The starting design is a 71-residue minibinder that lays two helices against its target, a DUF4303 domain-containing protein from Vibrionaceae. All structures here are computed rather than measured, and the effect of each mutation is inferred from those predictions.

Target: MKLKQLESMLYKATKSIIVRLSSEFPQHHFYYVALVTTGEGHRPIFSAWSDELLQTEASSFEDREEIKWSYADSPLFGFCDEYFSDVELLLDNVTAECGFSEETTAVLLPAMESTLKRLDIEGYLDSLNCRNKLYINAEIMPPDVTNVERAYRLNPRESLDSWLREAAE

Starting binder: MSRLEKYDHDWRKAMDILDRDAEAELESTSDPEERERLAEKFRAKREFSEELHEKRMARLEELFEREDRRR

Modelled complex:
Amino acid sequence: MKLKQLESMLYKATKSIIVRLSSEFPQHHFYYVALVTTGEGHRPIFSAWSDELLQTEASSFEDREEIKWSYADSPLFGFCDEYFSDVELLLDNVTAECGFSEETTAVLLPAMESTLKRLDIEGYLDSLNCRNKLYINAEIMPPDVTNVERAYRLNPRESLDSWLREAAE
Amino acid sequence: MSRLEKYDHDWRKAMDILDRDAEAELESTSDPEERERLAEKFRAKREFSEELHEKRMARLEELFEREDRRR
Repeated sequence: MKLKQLESMLYKATKSIIVRLSSEFPQHHFYYVALVTTGEGHRPIFSAWSDELLQTEASSFEDREEIKWSYADSPLFGFCDEYFSDVELLLDNVTAECGFSEETTAVLLPAMESTLKRLDIEGYLDSLNCRNKLYINAEIMPPDVTNVERAYRLNPRESLDSWLREAAE
Repeated sequence: MSRLEKYDHDWRKAMDILDRDAEAELESTSDPEERERLAEKFRAKREFSEELHEKRMARLEELFEREDRRR
């Protein structure tokens, strides 16, 4: 697999999604952004939560606590999913050459993390909230210890501690 | 909802998104031989995903049972 090509395409797609998110939800305070993979070699799925969306979506205090860190319960799960079409084509070519395998996930997860790290360093996440109030991650379904390890690498202490206290297992 | 049920539910939501994209690609492909090739590809890909998901669900169930016994 051509890791640099994957990282480049994923970065381009995710950057476009972040720009679109900021444009469609001006003044929202995003506290969670994720790239999500099912671990079967599919292109990632984008998700995000803002304080404003959480307030709208939660039906009770208990419901709020259940959905707060759930990428899949977000109304933004799959936001701009068509932006990943080139990434999906690249991954399909790998499958055509190598067959179906979990090995694609071993390349995809680092590329997802690298993409988020690059966008953070470049300041694109600053449009979404104060950076220390924003938790980001590259998530695999089902979650495993590597989700926690990536969370430590990707986040400032304040947002990391909020997630660790409330969501991490 | 249990953690296991939540994971399964979330995985199915993800599959729905991915299935939507596969359907759109098939609808945009006019060549019958190419459509058949794509349909076979998507079916095989989904079958692999289902198999792997079942193995992971079984693994997770085992882990969660171990946690419950330790409490």

The binder's first helix runs across target Ala72, Phe77, Met141 and Ile45, while its second covers target Glu40 and Phe100. Each variant is built on the reference, the best design so far, and compared with it.

The first variant is R3D/K13R. Binder Arg3 has no lasting contact, while Lys13 touches target Ala72 and Phe77 and pairs with Asp73. The predicted effect is probably a wash. Arg13 keeps the salt bridge and a hydrogen bond to the Ala72 backbone, suggesting that either cation serves.

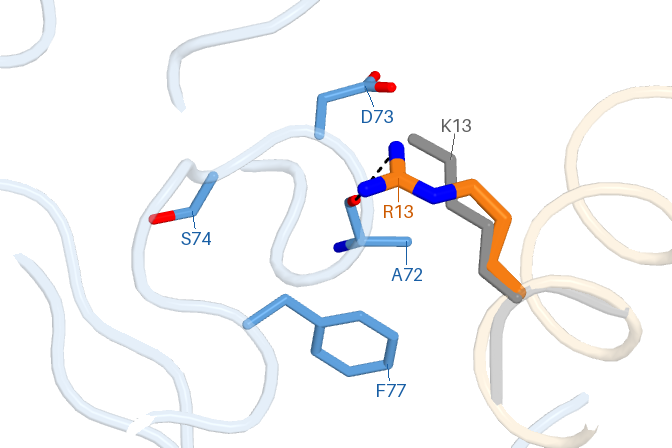
K13R beside target Ala72, Asp73 and Phe77, with the old side chain gray, the new one orange and target residues blue. Each close-up shows one of several predicted models, with close polar atoms joined by dashes; only those that persist from model to model count as bonds in the text.

In L18Y/D21S, the outgoing Leu18 rests on target His42 and Arg43, and Asp21 pairs with Arg43 but lies near the target's Asp81 and Glu88. Predicted binding comes out stronger, and both mutations enter the reference. Tyr18 additionally reaches target Ile45 and hydrogen-bonds to the Arg43 backbone, while Ser21 removes a negative charge from acidic surroundings. Either could explain the gain.

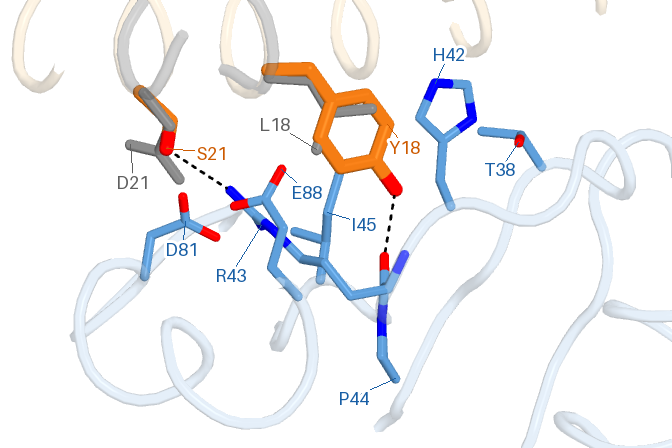
L18Y/D21S with target His42, Arg43, Ile45, Asp81 and Glu88.

H9R/I17V/K41F/S49A alters both helices. On the target, His9 grazes Asp73, Ile17 covers Ile45, Phe77 and Asp81, Lys41 pairs with Asp92, and Ser49 hydrogen-bonds to Glu40. The variant shows unchanged predicted binding. Arg9 gains a salt bridge to target Asp73 and Phe41 a broad packing surface, perhaps offset by the contacts lost at binder positions 17 and 49.

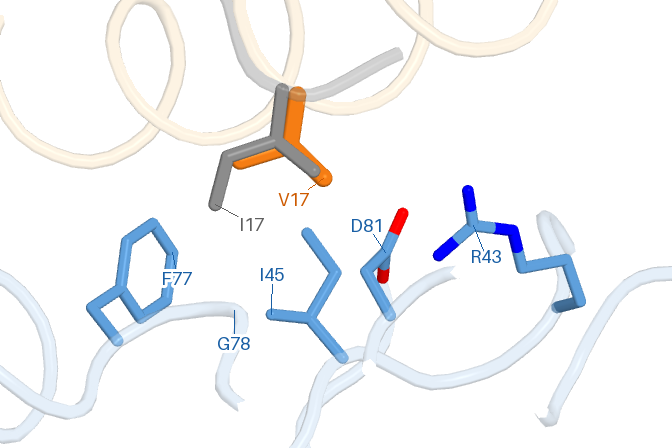
I17V with target Ile45, Phe77 and Asp81.

K6R/H9R/E25R/K41F repeats two of those mutations and also replaces Lys6, bound to target Ser70 and Asp73, and Glu25, which has no stable partner. The prediction is better binding, and all four are carried forward. On the target, Arg6 pairs with Glu169, Arg9 with Asp73, and Arg25 with Glu88 and Asp92, while Phe41 spreads over Asp92, Thr95, Ala96 and Phe100. Better charge matching plausibly contributes, though no mutation is isolated.

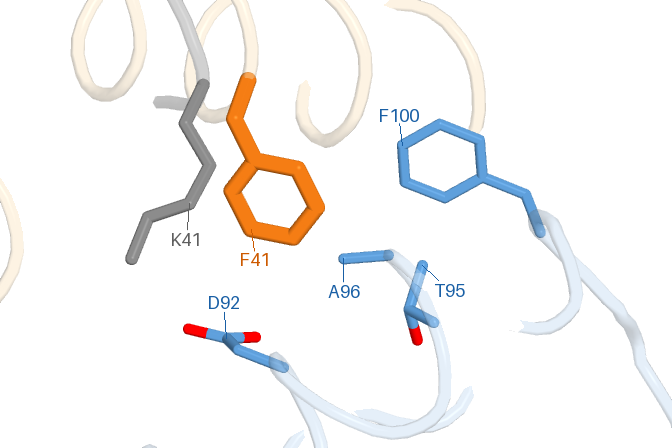
K41F with target Asp92, Thr95, Ala96 and Phe100.

M15I/F48Y changes Met15, which leans on target His42, and Phe48, which lies on target Phe100 and Ser101. In the model, this is a non-event for binding. Ile15 mostly withdraws and Tyr48 trades Ser101 for target Glu40, apparently an even exchange.

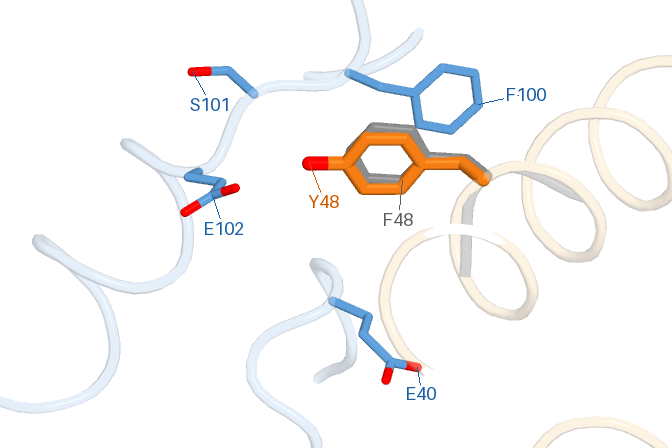
F48Y with target Glu40, Phe100 and Ser101.

I17N/S21I replaces Ile17, seated on target Ile45 and Phe77, and Ser21, hydrogen-bonded to target Glu88. Predicted affinity falls. Asn17 bonds to target Arg43 and Asp81 but leaves Phe77, and Ile21 presses against Asp81. A polar group on a hydrophobic patch and a hydrocarbon beside a carboxylate may both be costly to bury.

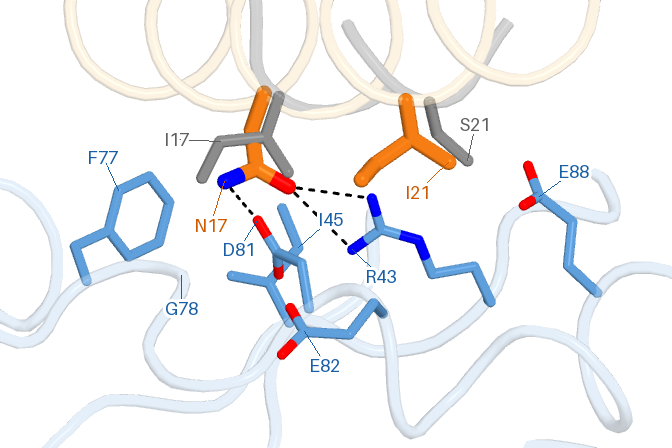
I17N/S21I with target Arg43, Ile45, Phe77, Asp81 and Glu88.

K13F/A14I/R25L/F41I removes Lys13's bonds to target Ala72 and Asp73, Arg25's salt bridges and the Phe41 ring, and enlarges Ala14, which touches target Met141. The model indicates a probable impairment. Phe13 and Ile14 both reach target Phe77, but Leu25 finds no partner, Ile41 only skims target Phe100, and binder Trp11 loses target Glu40 and Met141. The added packing seemingly cannot repay these losses.

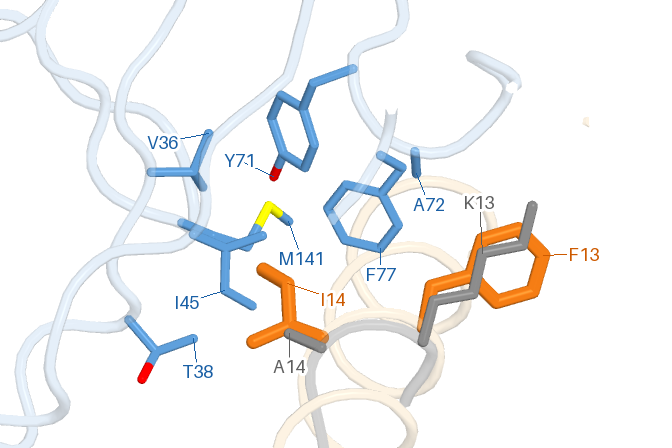
K13F/A14I with target Thr38, Tyr71, Ala72, Phe77 and Met141.

K13Y/I17V again gives up the lysine's bonds to target Ala72 and Asp73, and shortens the isoleucine over Ile45 and Phe77. Computed binding comes out about equal to the reference's. Tyr13 still rests on Ala72 and Val17 keeps both hydrophobic partners, so the charge at binder position 13 looks dispensable.

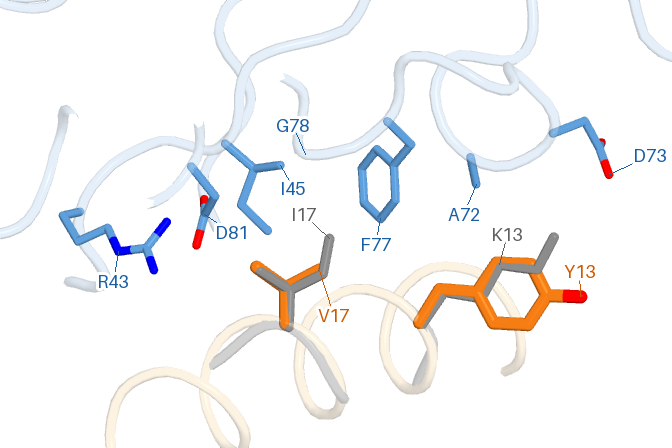
K13Y/I17V with target Ile45, Ala72, Asp73 and Phe77.

A14G/M15V/I17L/L52I alters residues that touch, respectively, target Met141, His42, the Ile45 and Phe77 patch, and Glu40 with Glu102. The variant shows no change in predicted binding. Gly14 and Val15 make only glancing contacts, but Leu17 and Ile52 retain their predecessors' partners, which may be enough.

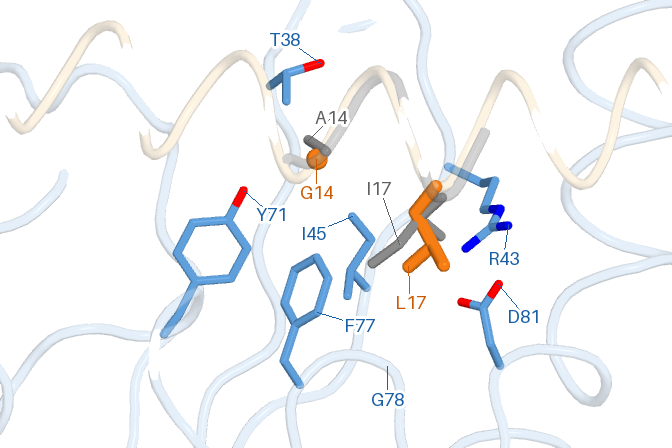
A14G/I17L with target Thr38, Ile45, Phe77 and Asp81.

I17L/R56V combines the same swap over target Ile45 and Phe77 with replacement of Arg56, which lies on target Gly39 and pairs with Glu40. The modelled result is likely no change. Leu17 holds the patch and Val56 settles on target Pro142, perhaps compensating for the lost salt bridge.

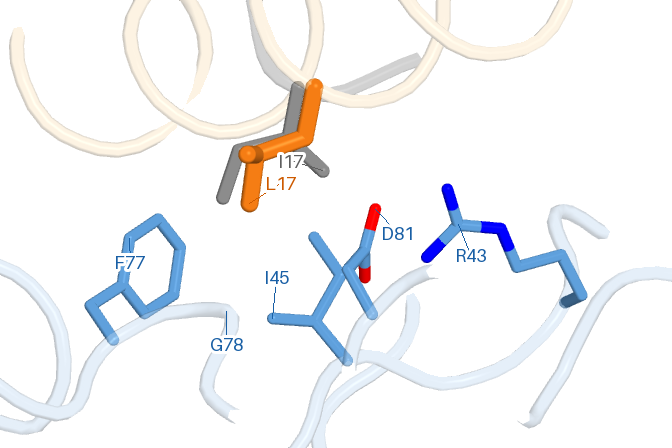
I17L with target Ile45 and Phe77.

Y18F/S21A deletes two hydroxyls, which bond to the target's Arg43 backbone and Glu88. For predicted binding, this is neither gain nor loss. Phe18 still covers target His42, Arg43 and Ile45, and Ala21 makes little contact. The earlier gain therefore probably came from the ring, the removal of Asp21, or both, rather than from hydrogen bonds.

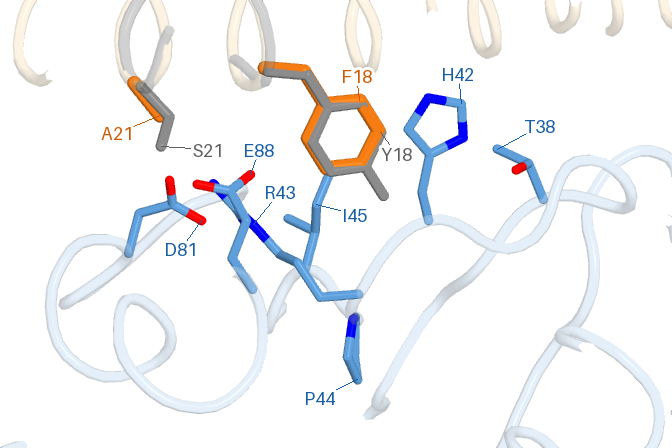
Y18F/S21A with target His42, Arg43, Ile45 and Glu88.

F41N/S49R takes the ring off target Asp92, Thr95, Ala96 and Phe100 and replaces the serine bonded to target Glu40. Computed affinity drops. Asn41 only brushes Asp92, while Arg49 reaches target His42 and Glu88, and binder Tyr7 loses target Pro143 and Glu169. Lost aromatic packing is a plausible cause, although the bulky arginine may also disturb the fit.

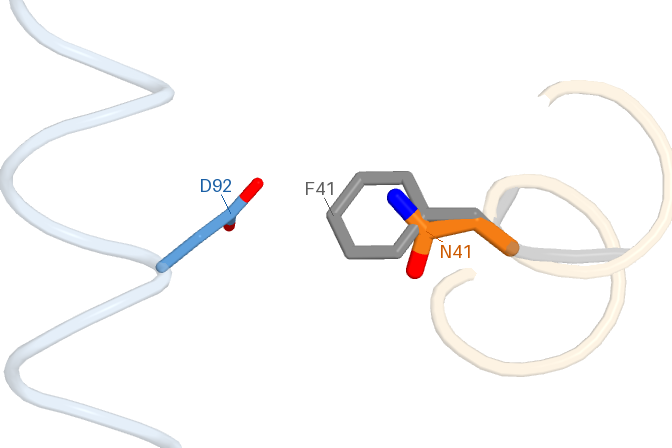
F41N beside target Asp92, with the old binder laid onto the new pose.

M15E/L52F changes Met15, on target His42, and Leu52, on target Glu40 and Glu102. The prediction is a probable draw. Glu15 brings a like charge near Glu40, while Phe52 extends to target Gly39. The two effects may cancel, or both may be small.

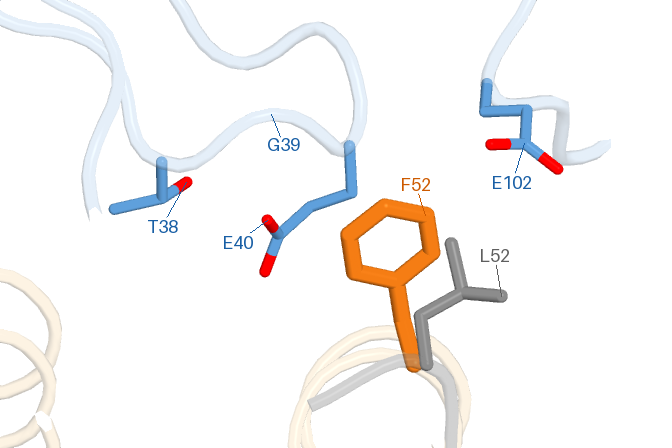
L52F with target Gly39, Glu40 and Glu102.

R9Q/D10M/K13R/R25L alters Arg9 and Lys13, both paired with target Asp73, Asp10, which rests on target Ala72, and Arg25, paired with target Glu88 and Asp92. Modelled binding comes out weaker. Met10 adds target Tyr71 and Met141, and Arg13 keeps the lysine's bonds, but Gln9 and Leu25 lose their partners, and binder Arg6 releases target Glu169. Shedding salt bridges is the likely cost, and R25L has now appeared in two weaker variants.

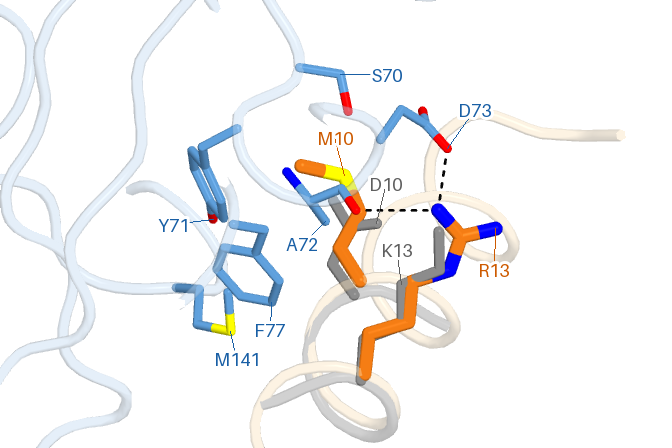
D10M/K13R with target Tyr71, Ala72, Asp73 and Met141.

In R9K/T29V/A44K/E67D, only two of the original residues engage the target, Arg9 at Asp73 and Ala44 at Phe100. The variant shows the same predicted binding as the reference. Lys44 stays on Phe100, Val29 and Asp67 remain clear, and Lys9 drops the salt bridge, which thus appears optional.

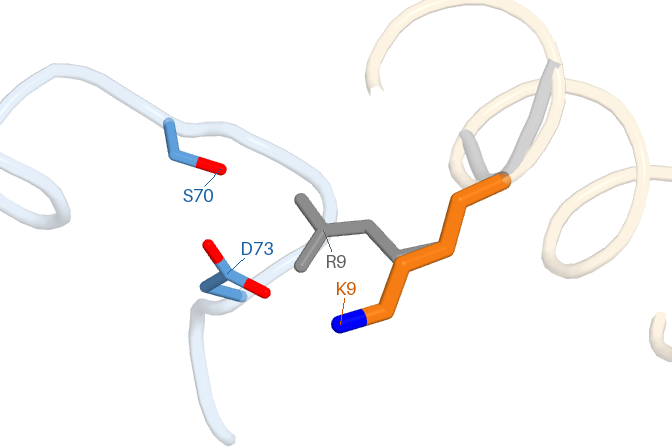
R9K near target Ser70 and Asp73.

M15Q/S30E/E36A/L52F revisits Met15, on target His42, and Leu52, on target Glu40 and Glu102, along with two binder residues outside the interface. Binding is predicted to stay much the same. Gln15 makes little contact, and Phe52 again gains target Gly39 as binder Arg56 loses it, so the ring may merely redistribute packing.

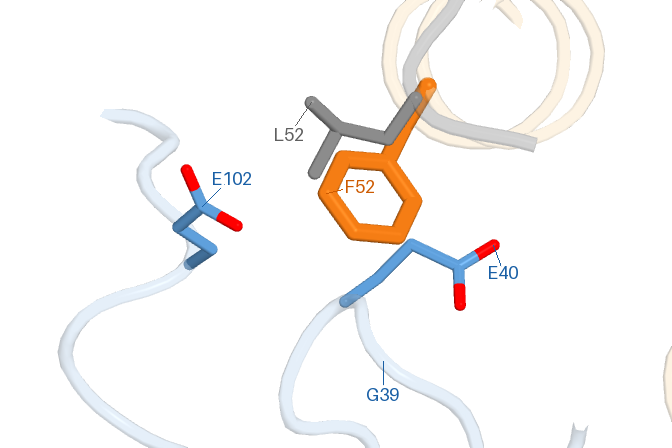
L52F with target Gly39, Glu40 and Glu102.

Y7N/I17Y/K45M/S49H changes four contact residues. On the target, Tyr7 lies against Pro142, Pro143 and Glu169, Ile17 covers Ile45 and Phe77, Lys45 meets Asp92 and Phe100, and Ser49 bonds to Glu40. The model counts this as a loss for binding. Tyr17 and His49 broaden their contacts, but Asn7 scarcely reaches the prolines, Met45 forfeits a salt bridge, and binder Trp11 loses target Glu40 and Met141. Lost anchoring or crowding by the new rings could be responsible.

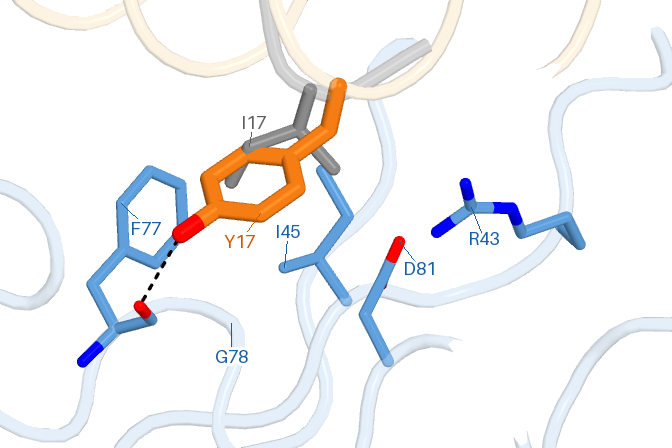
I17Y with target Ile45, Phe77, Gly78 and Asp81.

R6H/R9H/F42N/F48Y replaces the arginines paired with target Glu169 and Asp73, Phe42, which grazes target Asp92, and Phe48, on target Phe100 and Ser101. Predicted affinity holds steady. His6 finds target Glu66, His9 and Asn42 contribute little, and Tyr48 keeps Phe100. Since both salt bridges can go, Arg25 and Phe41 become the likelier sources of the earlier four-mutation gain.

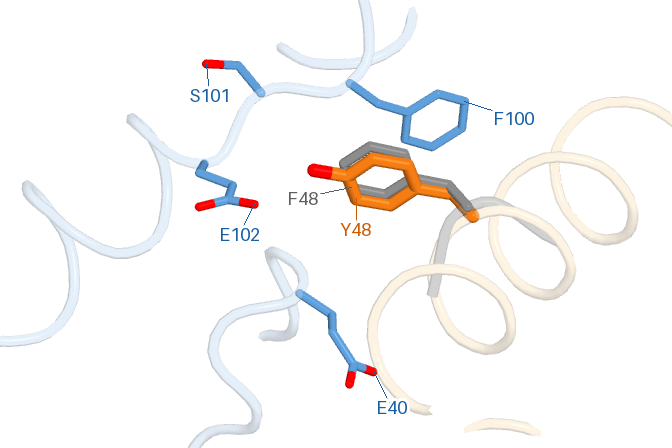
F48Y with target Glu40, Phe100 and Ser101.

The best design overall is K6R/H9R/L18Y/D21S/E25R/K41F, predicted to bind far better than the starting design and with a confidently modelled interface.

Final binder: MSRLERYDRDWRKAMDIYDRSAEARLESTSDPEERERLAEFFRAKREFSEELHEKRMARLEELFEREDRRR

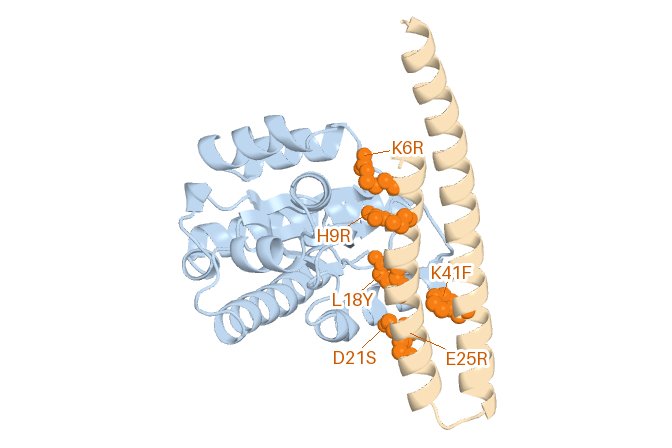
The final complex, with the target pale blue, the binder pale orange and the side chains that differ from the start as orange spheres.

The predictions favor a binder that covers this target's hydrophobic patches and respects its acidic surface, although mutations always came in groups and individual roles remain inferences. Binder position 17 suits isoleucine, valine or leucine over target Ile45 and Phe77. Position 18 suits tyrosine or phenylalanine against target His42, Arg43 and Ile45, and position 41 suits phenylalanine beside target Thr95, Ala96 and Phe100. Near the target's Asp81, Glu88 and Asp92, the preference is for a small neutral residue at binder position 21 and arginine at 25.

The binder's Tyr7 on the target prolines, Trp11 on target Met141 and an aromatic residue at 48 on target Phe100 are worth retaining, while binder positions 6, 9, 13, 15, 52 and 56 tolerate some substitution. The changes to avoid are those that recur in variants predicted to be weaker: losing Arg25, shrinking Phe41, putting asparagine or tyrosine at 17, and placing a large side chain at 49.